# Fitting a helical minibinder to cysteine desulfurase

This site on a cysteine desulfurase from Lactobacillaceae poses a problem of mixed chemistry. Its strands carry positive and negative charges beside a leucine, while its loops offer asparagines, glycine backbone and methionines. A binder must compensate for the water it strips from the polar groups while also covering the scattered nonpolar ones.

Target sequence: MAFAKENRLLGDNITYKINPSVKKFTLRDLGFNDTNAENFLYERSLDVNNPYGNGIRIKITFKNDLTGFKMSIVTGNGMQKVNIFKDEKHKSDVDQVRFILNNLIEREVIIEA

Starting minibinder, 89 residues: SEEEEEEEERNARYAFEFDRRLSRVLDEYGDEANEAALFRGARRVYRRFLRRARRRGGSRRLLRRLREDYEEALEYFRAHAAEVRAARQ

Here is the predicted structure of the unmutated complex.
Amino acid sequence: MAFAKENRLLGDNITYKINPSVKKFTLRDLGFNDTNAENFLYERSLDVNNPYGNGIRIKITFKNDLTGFKMSIVTGNGMQKVNIFKDEKHKSDVDQVRFILNNLIEREVIIEA
Amino acid sequence: SEEEEEEEERNARYAFEFDRRLSRVLDEYGDEANEAALFRGARRVYRRFLRRARRRGGSRRLLRRLREDYEEALEYFRAHAAEVRAARQ
């Protein structure tokens, strides 16, 4: 997936849009880190019981000029996309994703489309 | 055997580390206009892991797994690069 103003995770039915009010300060405060291209990357395990483990991860990247973002849920090694929405064994992962994304909404980083 | 199981576990951990490092290359370079940096970074990681595995006497199975993971990663990176190009049009 590429940078866009709106994004939907694989298998999700909710689309999110970049909030025009987003600030670089807010992204850094929320734990986004600068990449070599000066973009902002957030990456976390979805496993609340093992946050530093090798389980499924969410990645969210904002373009440096804040004109777009992208999101994905990937395997622990980062090399494959995962559809956490298609079966019940991932309910905890879905809850964690909603928690993370709702926090981004509250901090005026993204909006639900 | 127990020795074979332990070797397979070491190989799996090493391959996982390799895959994670390739994923980092994508995170750092995958969105640049110049795609060459992405593929140069991936090749550098592959060569480093391959050399390290050989120096440690890594099995032919491990070397084959690294090559297979690398080839799969390149397909993934090519698809990503195509998405980036399309988004710029």

All structures and binding effects described here are computed predictions, not laboratory findings. Each design makes one or more swaps in the parent, the best binder so far, and is compared with it.

## The ends of the helix 1 contact and neighboring helix 3

Q: What does E28F/D31I do at the end of helix 1 and in the following loop?

A: Predicted affinity falls sharply. In the parent, Glu28 hydrogen-bonds to target Asn36, and Asp31 forms a salt bridge with target Lys70. Nonpolar side chains can do neither, which may explain why this design cannot be placed reliably on the target.

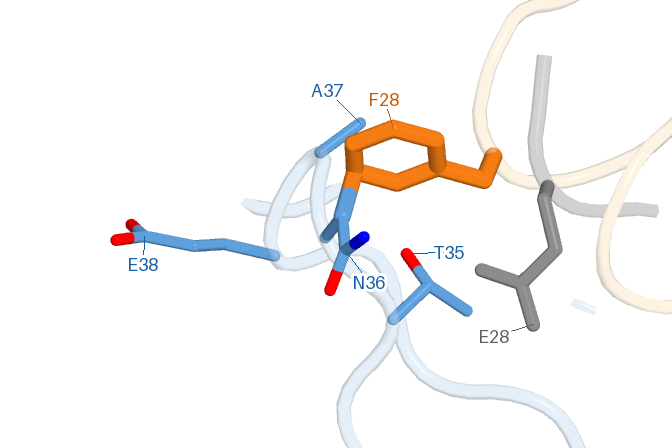
E28F beside target Thr35, Asn36, Ala37 and Glu38, with the old side chain gray, the new one orange and target residues blue. Throughout, dashed lines are the polar contacts of just the one model drawn; some don't hold up in repeat predictions, and the text doesn't count them.

Q: Does shortening an acid on helix 3, E72D, matter?

A: The ranking is essentially unchanged, and the parent stays. Binder Glu72 only grazes target Gln80, and aspartate makes no lasting contact, so there seems little to gain or lose.

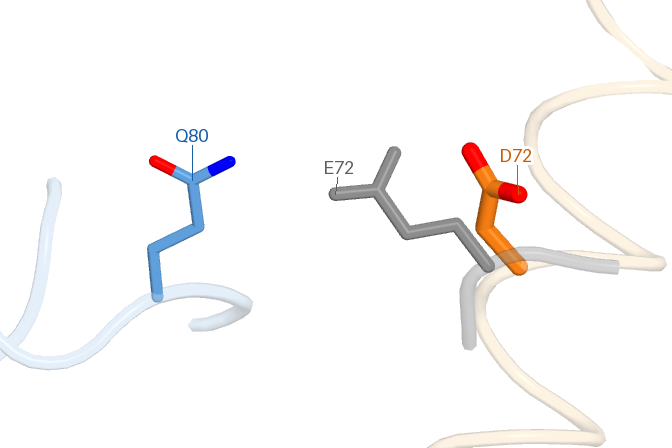
E72D near target Gln80.

Q: How does F16H/F77E fare?

A: It ranks far worse, with no dependable binding geometry. The parent's Phe16 rests against target Asn54, Gly76 and Asn77, while its Phe77, on helix 3, brushes target Met79. Polar replacements could disturb these contacts or the binder's own fold, and the two swaps cannot be separated.

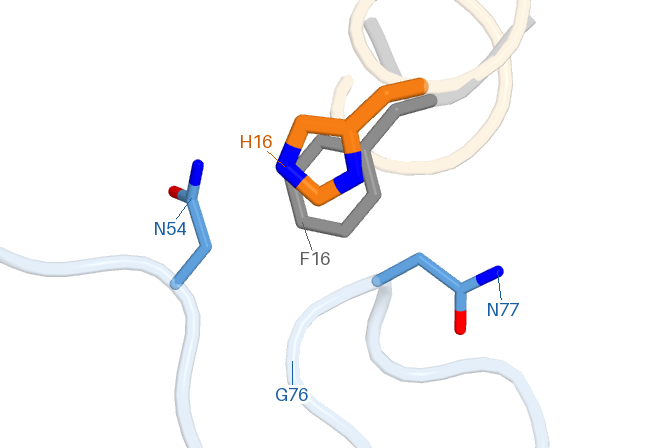
F16H laid onto the parent's pose, with target Asn54, Gly76 and Asn77.

## Helix 1 against the target's loops and strands

Q: What happens with D19E/R20K/D27E, which preserves every charge?

A: The calculation strongly disfavors it and finds no convincing placement. In the parent, Asp19 hydrogen-bonds to target Asn77, Arg20 bonds to the backbone of target Gly76, and Asp27 pairs with target Lys59. Side-chain length and shape probably matter as well as charge at one or more of these positions.

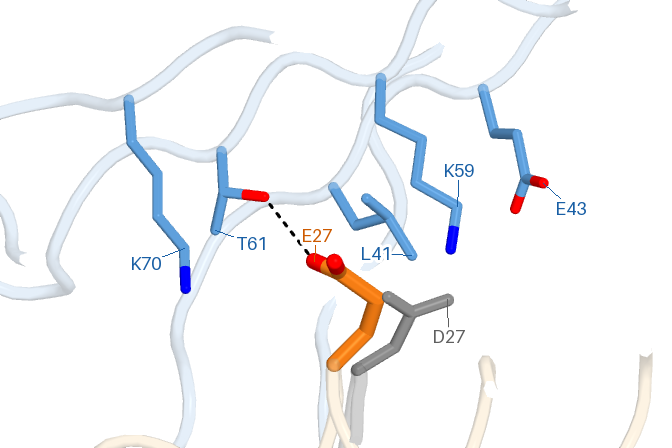
D27E among target Leu41, Glu43, Lys59, Thr61 and Lys70.

Q: What about aliphatic side chains, F16I/R20L?

A: This design ranks worse. Binder Ile16 only skims the loops where phenylalanine sat. Binder Leu20 still touches target Arg57, without arginine's like charge, but loses the hydrogen bond to target Gly76. The binder shifts, and its Asp19 no longer bonds to target Asn77. The lost contacts seem to outweigh any relief from repulsion.

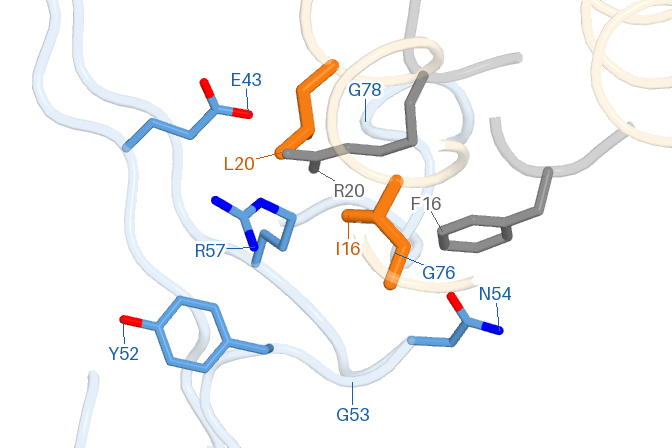
F16I/R20L with target residues including Asn54, Arg57 and Gly76.

## Around the target's Asn77–Met79 loop

Q: What follows from Y76I on helix 3?

A: Predicted affinity rises, and this design becomes the parent. Binder Tyr76 makes only glancing contact with target Met79 and Lys81, whereas isoleucine settles against Met79. A compact, branched hydrocarbon plausibly fits the flexible, nonpolar methionine better than a phenol does.

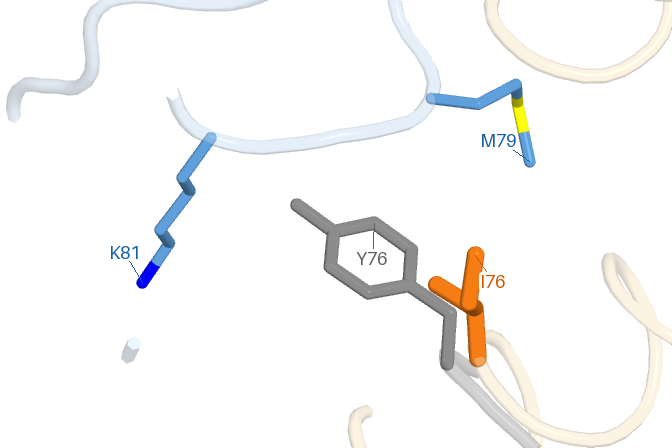
Y76I beside target Met79 and Lys81.

Q: How does a larger hydrophobic residue on helix 1, L26F, compare?

A: It ranks far worse. Neither leucine nor phenylalanine here contacts the target consistently, so the effect looks indirect. Binder Asp27 leaves target Leu41 and binder Tyr29 leaves target Asn36, although binder Arg20 gains a salt bridge to target Glu43. The ring may alter how the helices fit together.

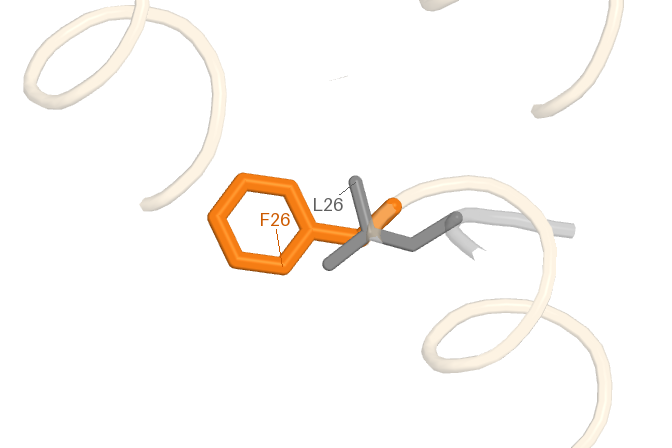
L26F, with no target residue close enough to be drawn.

Q: What is the effect of F16V/D19Q?

A: The calculation favors it, and both swaps pass into the parent. Binder Val16 touches the target loops only lightly, while Gln19 keeps the hydrogen bond to target Asn77. Relative to the previous parent, binder Arg20 gains contact with target Arg57 and hydrogen bonds to the backbone of target Gly76 and Asn77. A smaller neighbor or a neutral amide may help that arginine settle, but neither swap is tested alone.

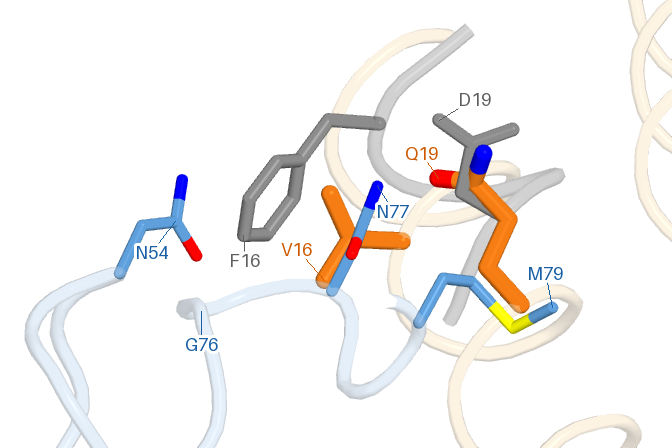
F16V/D19Q with target Asn54, Gly76, Asn77 and Met79.

Q: Where does S23Y/D27E/I76T rank?

A: Far below the parent, with its binding geometry unresolved. The parent's Ser23 lies against target Gly78 and hydrogen-bonds to target Lys59, leaving perhaps too little room for tyrosine. The other swaps lengthen the acid paired with that lysine and add a hydroxyl beside target Met79. Any of them could contribute.

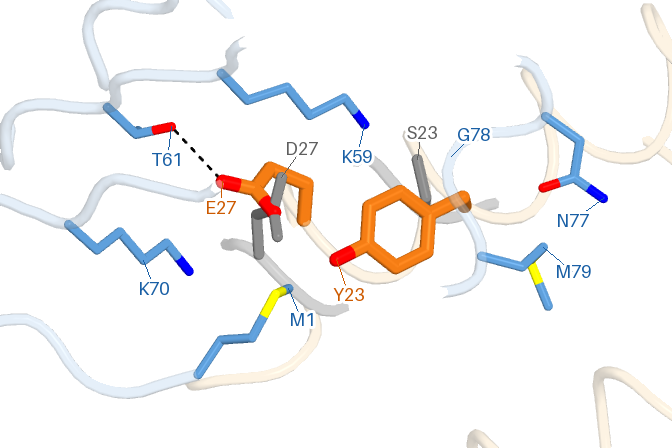
S23Y/D27E with target residues including Lys59, Lys70, Gly78 and Met79.

Q: What does adding a charge through V16E do?

A: Predicted affinity falls steeply. Binder Glu16 makes fuller contact with target Asn54 than valine does, but binder Arg20 loses its hydrogen bonds to target Asn54, Gly76 and Asn77. One helical turn away, the acid may draw the arginine from its partners.

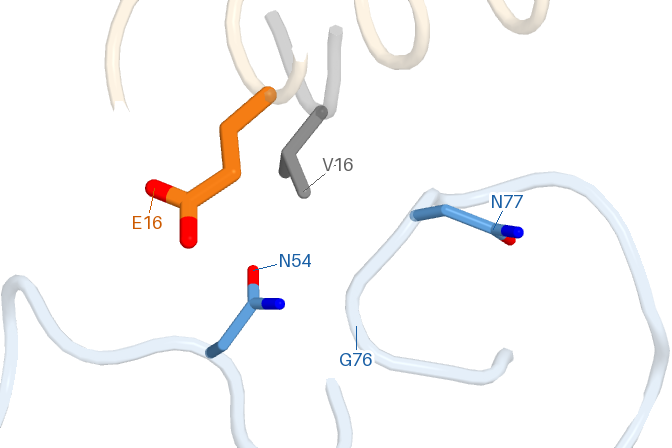
V16E near target Asn54, Gly76 and Asn77.

## The strand face around target Lys59 and Thr35

Q: How does the calculation treat R21A/R24Q/A33L?

A: It favors this design, which becomes the parent. On helix 1, binder Gln24 retains arginine's contact with target Leu41 and trades a salt bridge to target Glu43 for hydrogen bonds to target Lys59 and Thr61. Binder Glu28 also reaches target Asn39. A neutral amide plausibly suits the nearby lysine better than another positive charge. Binder Ala21 and Leu33, like their predecessors, have no persistent target contact, but may contribute indirectly.

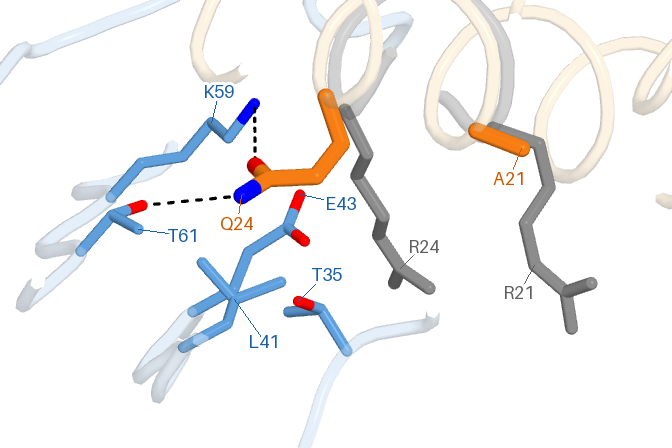
R21A/R24Q with target Thr35, Leu41, Glu43, Lys59 and Thr61.

Q: What comes of E28M/I76V?

A: The design ranks much worse. Binder Met28 still lies against target Thr35 and makes a backbone hydrogen bond with target Asn36, but glutamate's bonds to target Thr35 and Asn39 disappear and the binder shifts. Position 76 of the binder only brushes target Met79, before and after. The lost polar bonds are a likely cause, though unproven.

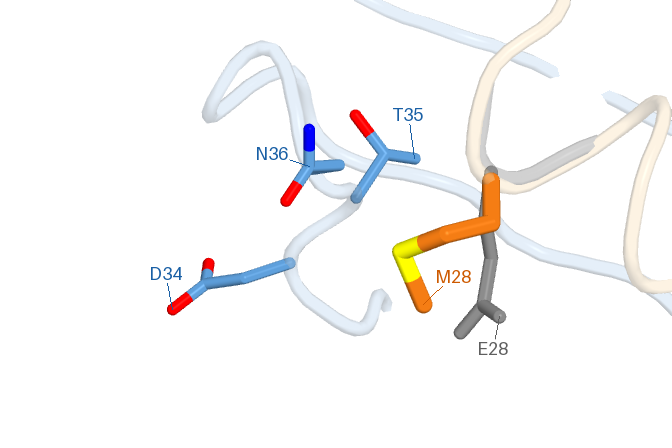
E28M near target Asp34, Thr35 and Asn36, with the parent laid onto the new pose.

Q: How does V16S/Q24M/D27T change the prediction?

A: Predicted affinity falls a long way. Binder Met24 touches target Thr35 and Leu41 but gives up glutamine's hydrogen bonds. Binder Thr27 offers target Lys59 a hydrogen bond in place of a salt bridge. Binder Ser16 merely grazes target Asn54, and the binder's Arg20 loses its bonds to the loops. The cost may be spread over several sites.

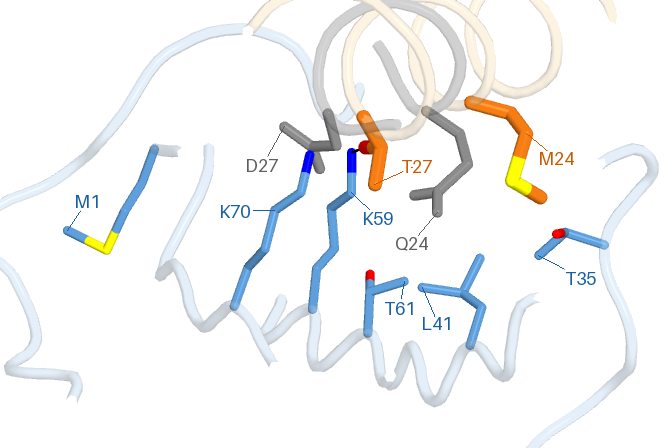
Q24M/D27T with target residues including Thr35, Leu41, Lys59 and Thr61.

Q: And V16T/D27P/I76L?

A: It is heavily disfavored by the calculation, and no trustworthy complex emerges. Proline removes the charge that binder Asp27 presents to target Lys59 and, lacking a backbone NH, may distort helix 1. The accompanying swaps affect lighter contacts, and their share is unknown.

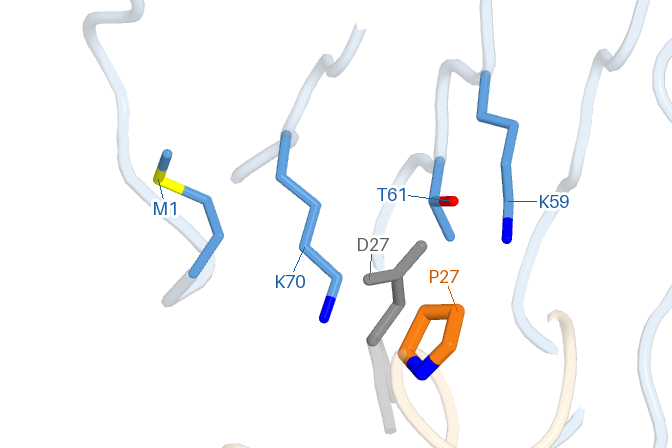
D27P with target Met1, Lys59, Thr61 and Lys70.

## The polar middle of helix 1

Q: What does Q19N/H80Q do?

A: It brings a large fall in predicted affinity. Binder Asn19 still touches target Asn77 but loses glutamine's hydrogen bond to it and the contact with target Met79. Binder Arg20 also lets go of target Asn54. Since binder position 80, on helix 3, has no stable target contact in either form, the shorter amide is the likelier cause.

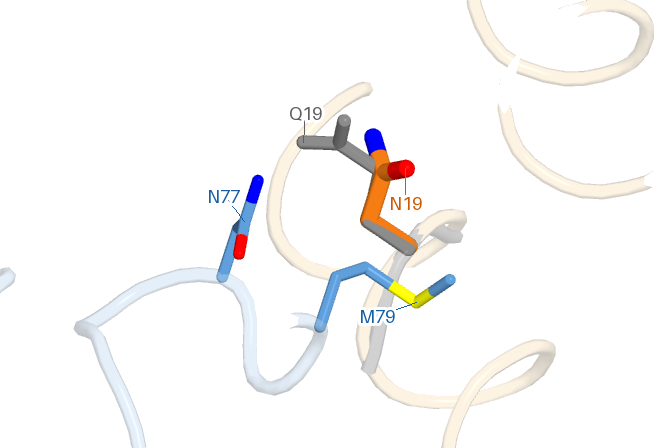
Q19N beside target Asn77 and Met79.

Q: How does R20A/Q24Y/Y29V compare with the parent?

A: It ranks far worse. Binder Ala20 keeps none of arginine's contacts, and Val29 loses tyrosine's contact with target Ala37. Binder Tyr24 stays against target Leu41 but bonds to target Glu43 instead of Lys59 and Thr61. New contacts from binder Leu22, Leu26 and Ala73 to target Met79 apparently do not compensate.

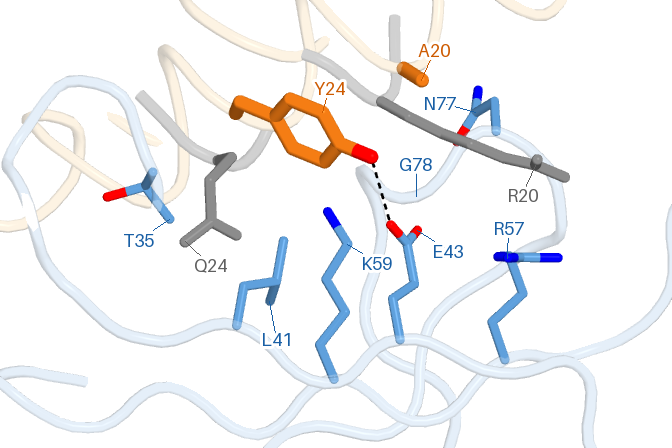
R20A/Q24Y with target residues including Leu41, Glu43, Arg57, Lys59 and Asn77.

Q: What results from S23D/Q24W/R48S?

A: The calculation strongly disfavors it and cannot seat the binder with any certainty. The parent's Ser23 and Gln24 both hydrogen-bond to target Lys59. Aspartate might attract that lysine but could be costly to bury, and tryptophan may crowd the strands. Binder Arg48, on helix 2, only skims target Asn36, although its loss could affect the fold.

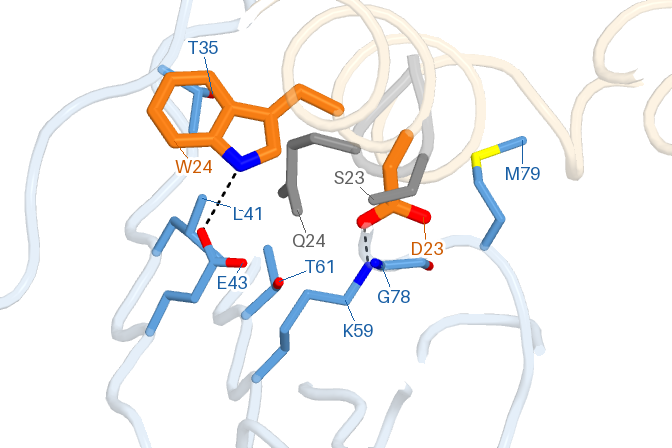
S23D/Q24W with target residues including Leu41, Lys59, Thr61 and Gly78.

## The whole interface

The best design carries F16V/D19Q/R21A/R24Q/A33L/Y76I. It ranks far better than the start, and its interface is predicted with confidence.

Final sequence: SEEEEEEEERNARYAVEFQRALSQVLDEYGDELNEAALFRGARRVYRRFLRRARRRGGSRRLLRRLREDYEEALEIFRAHAAEVRAARQ

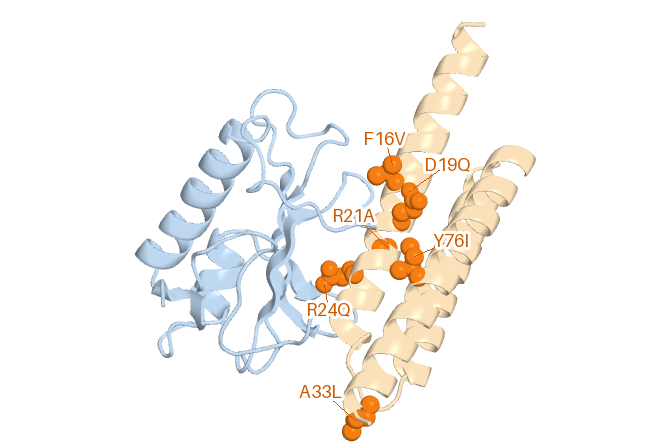
The final complex, with the target pale blue, the binder pale orange and side chains that differ from the start as orange spheres.

The predictions favor a precisely spaced polar face on helix 1. Toward the loops, binder Gln19 supplies an amide long enough to bond to target Asn77, and binder Arg20 engages target Asn54, Gly76 and Asn77 despite the like charge of target Arg57.

Across the strands, they favor a small hydroxyl at binder position 23, a neutral amide at 24 and a short acid at 27, all meeting target Lys59. Binder Glu28 bonds to target Thr35 and Asn39, binder Tyr29 covers target Ala37, and binder Asp31 pairs with target Lys70. At the margins, compact nonpolar residues, Val16 and Ile76, complete the favored binder.

The clearest things to avoid, each disfavored as a single swap, are glutamate at binder position 16 and phenylalanine at 26. Designs that replace the binder's Arg20, Asp27 or Glu28, shorten Gln19 to asparagine, or put aromatic rings at 23 or 24 also rank worse, although that evidence comes only from combined swaps.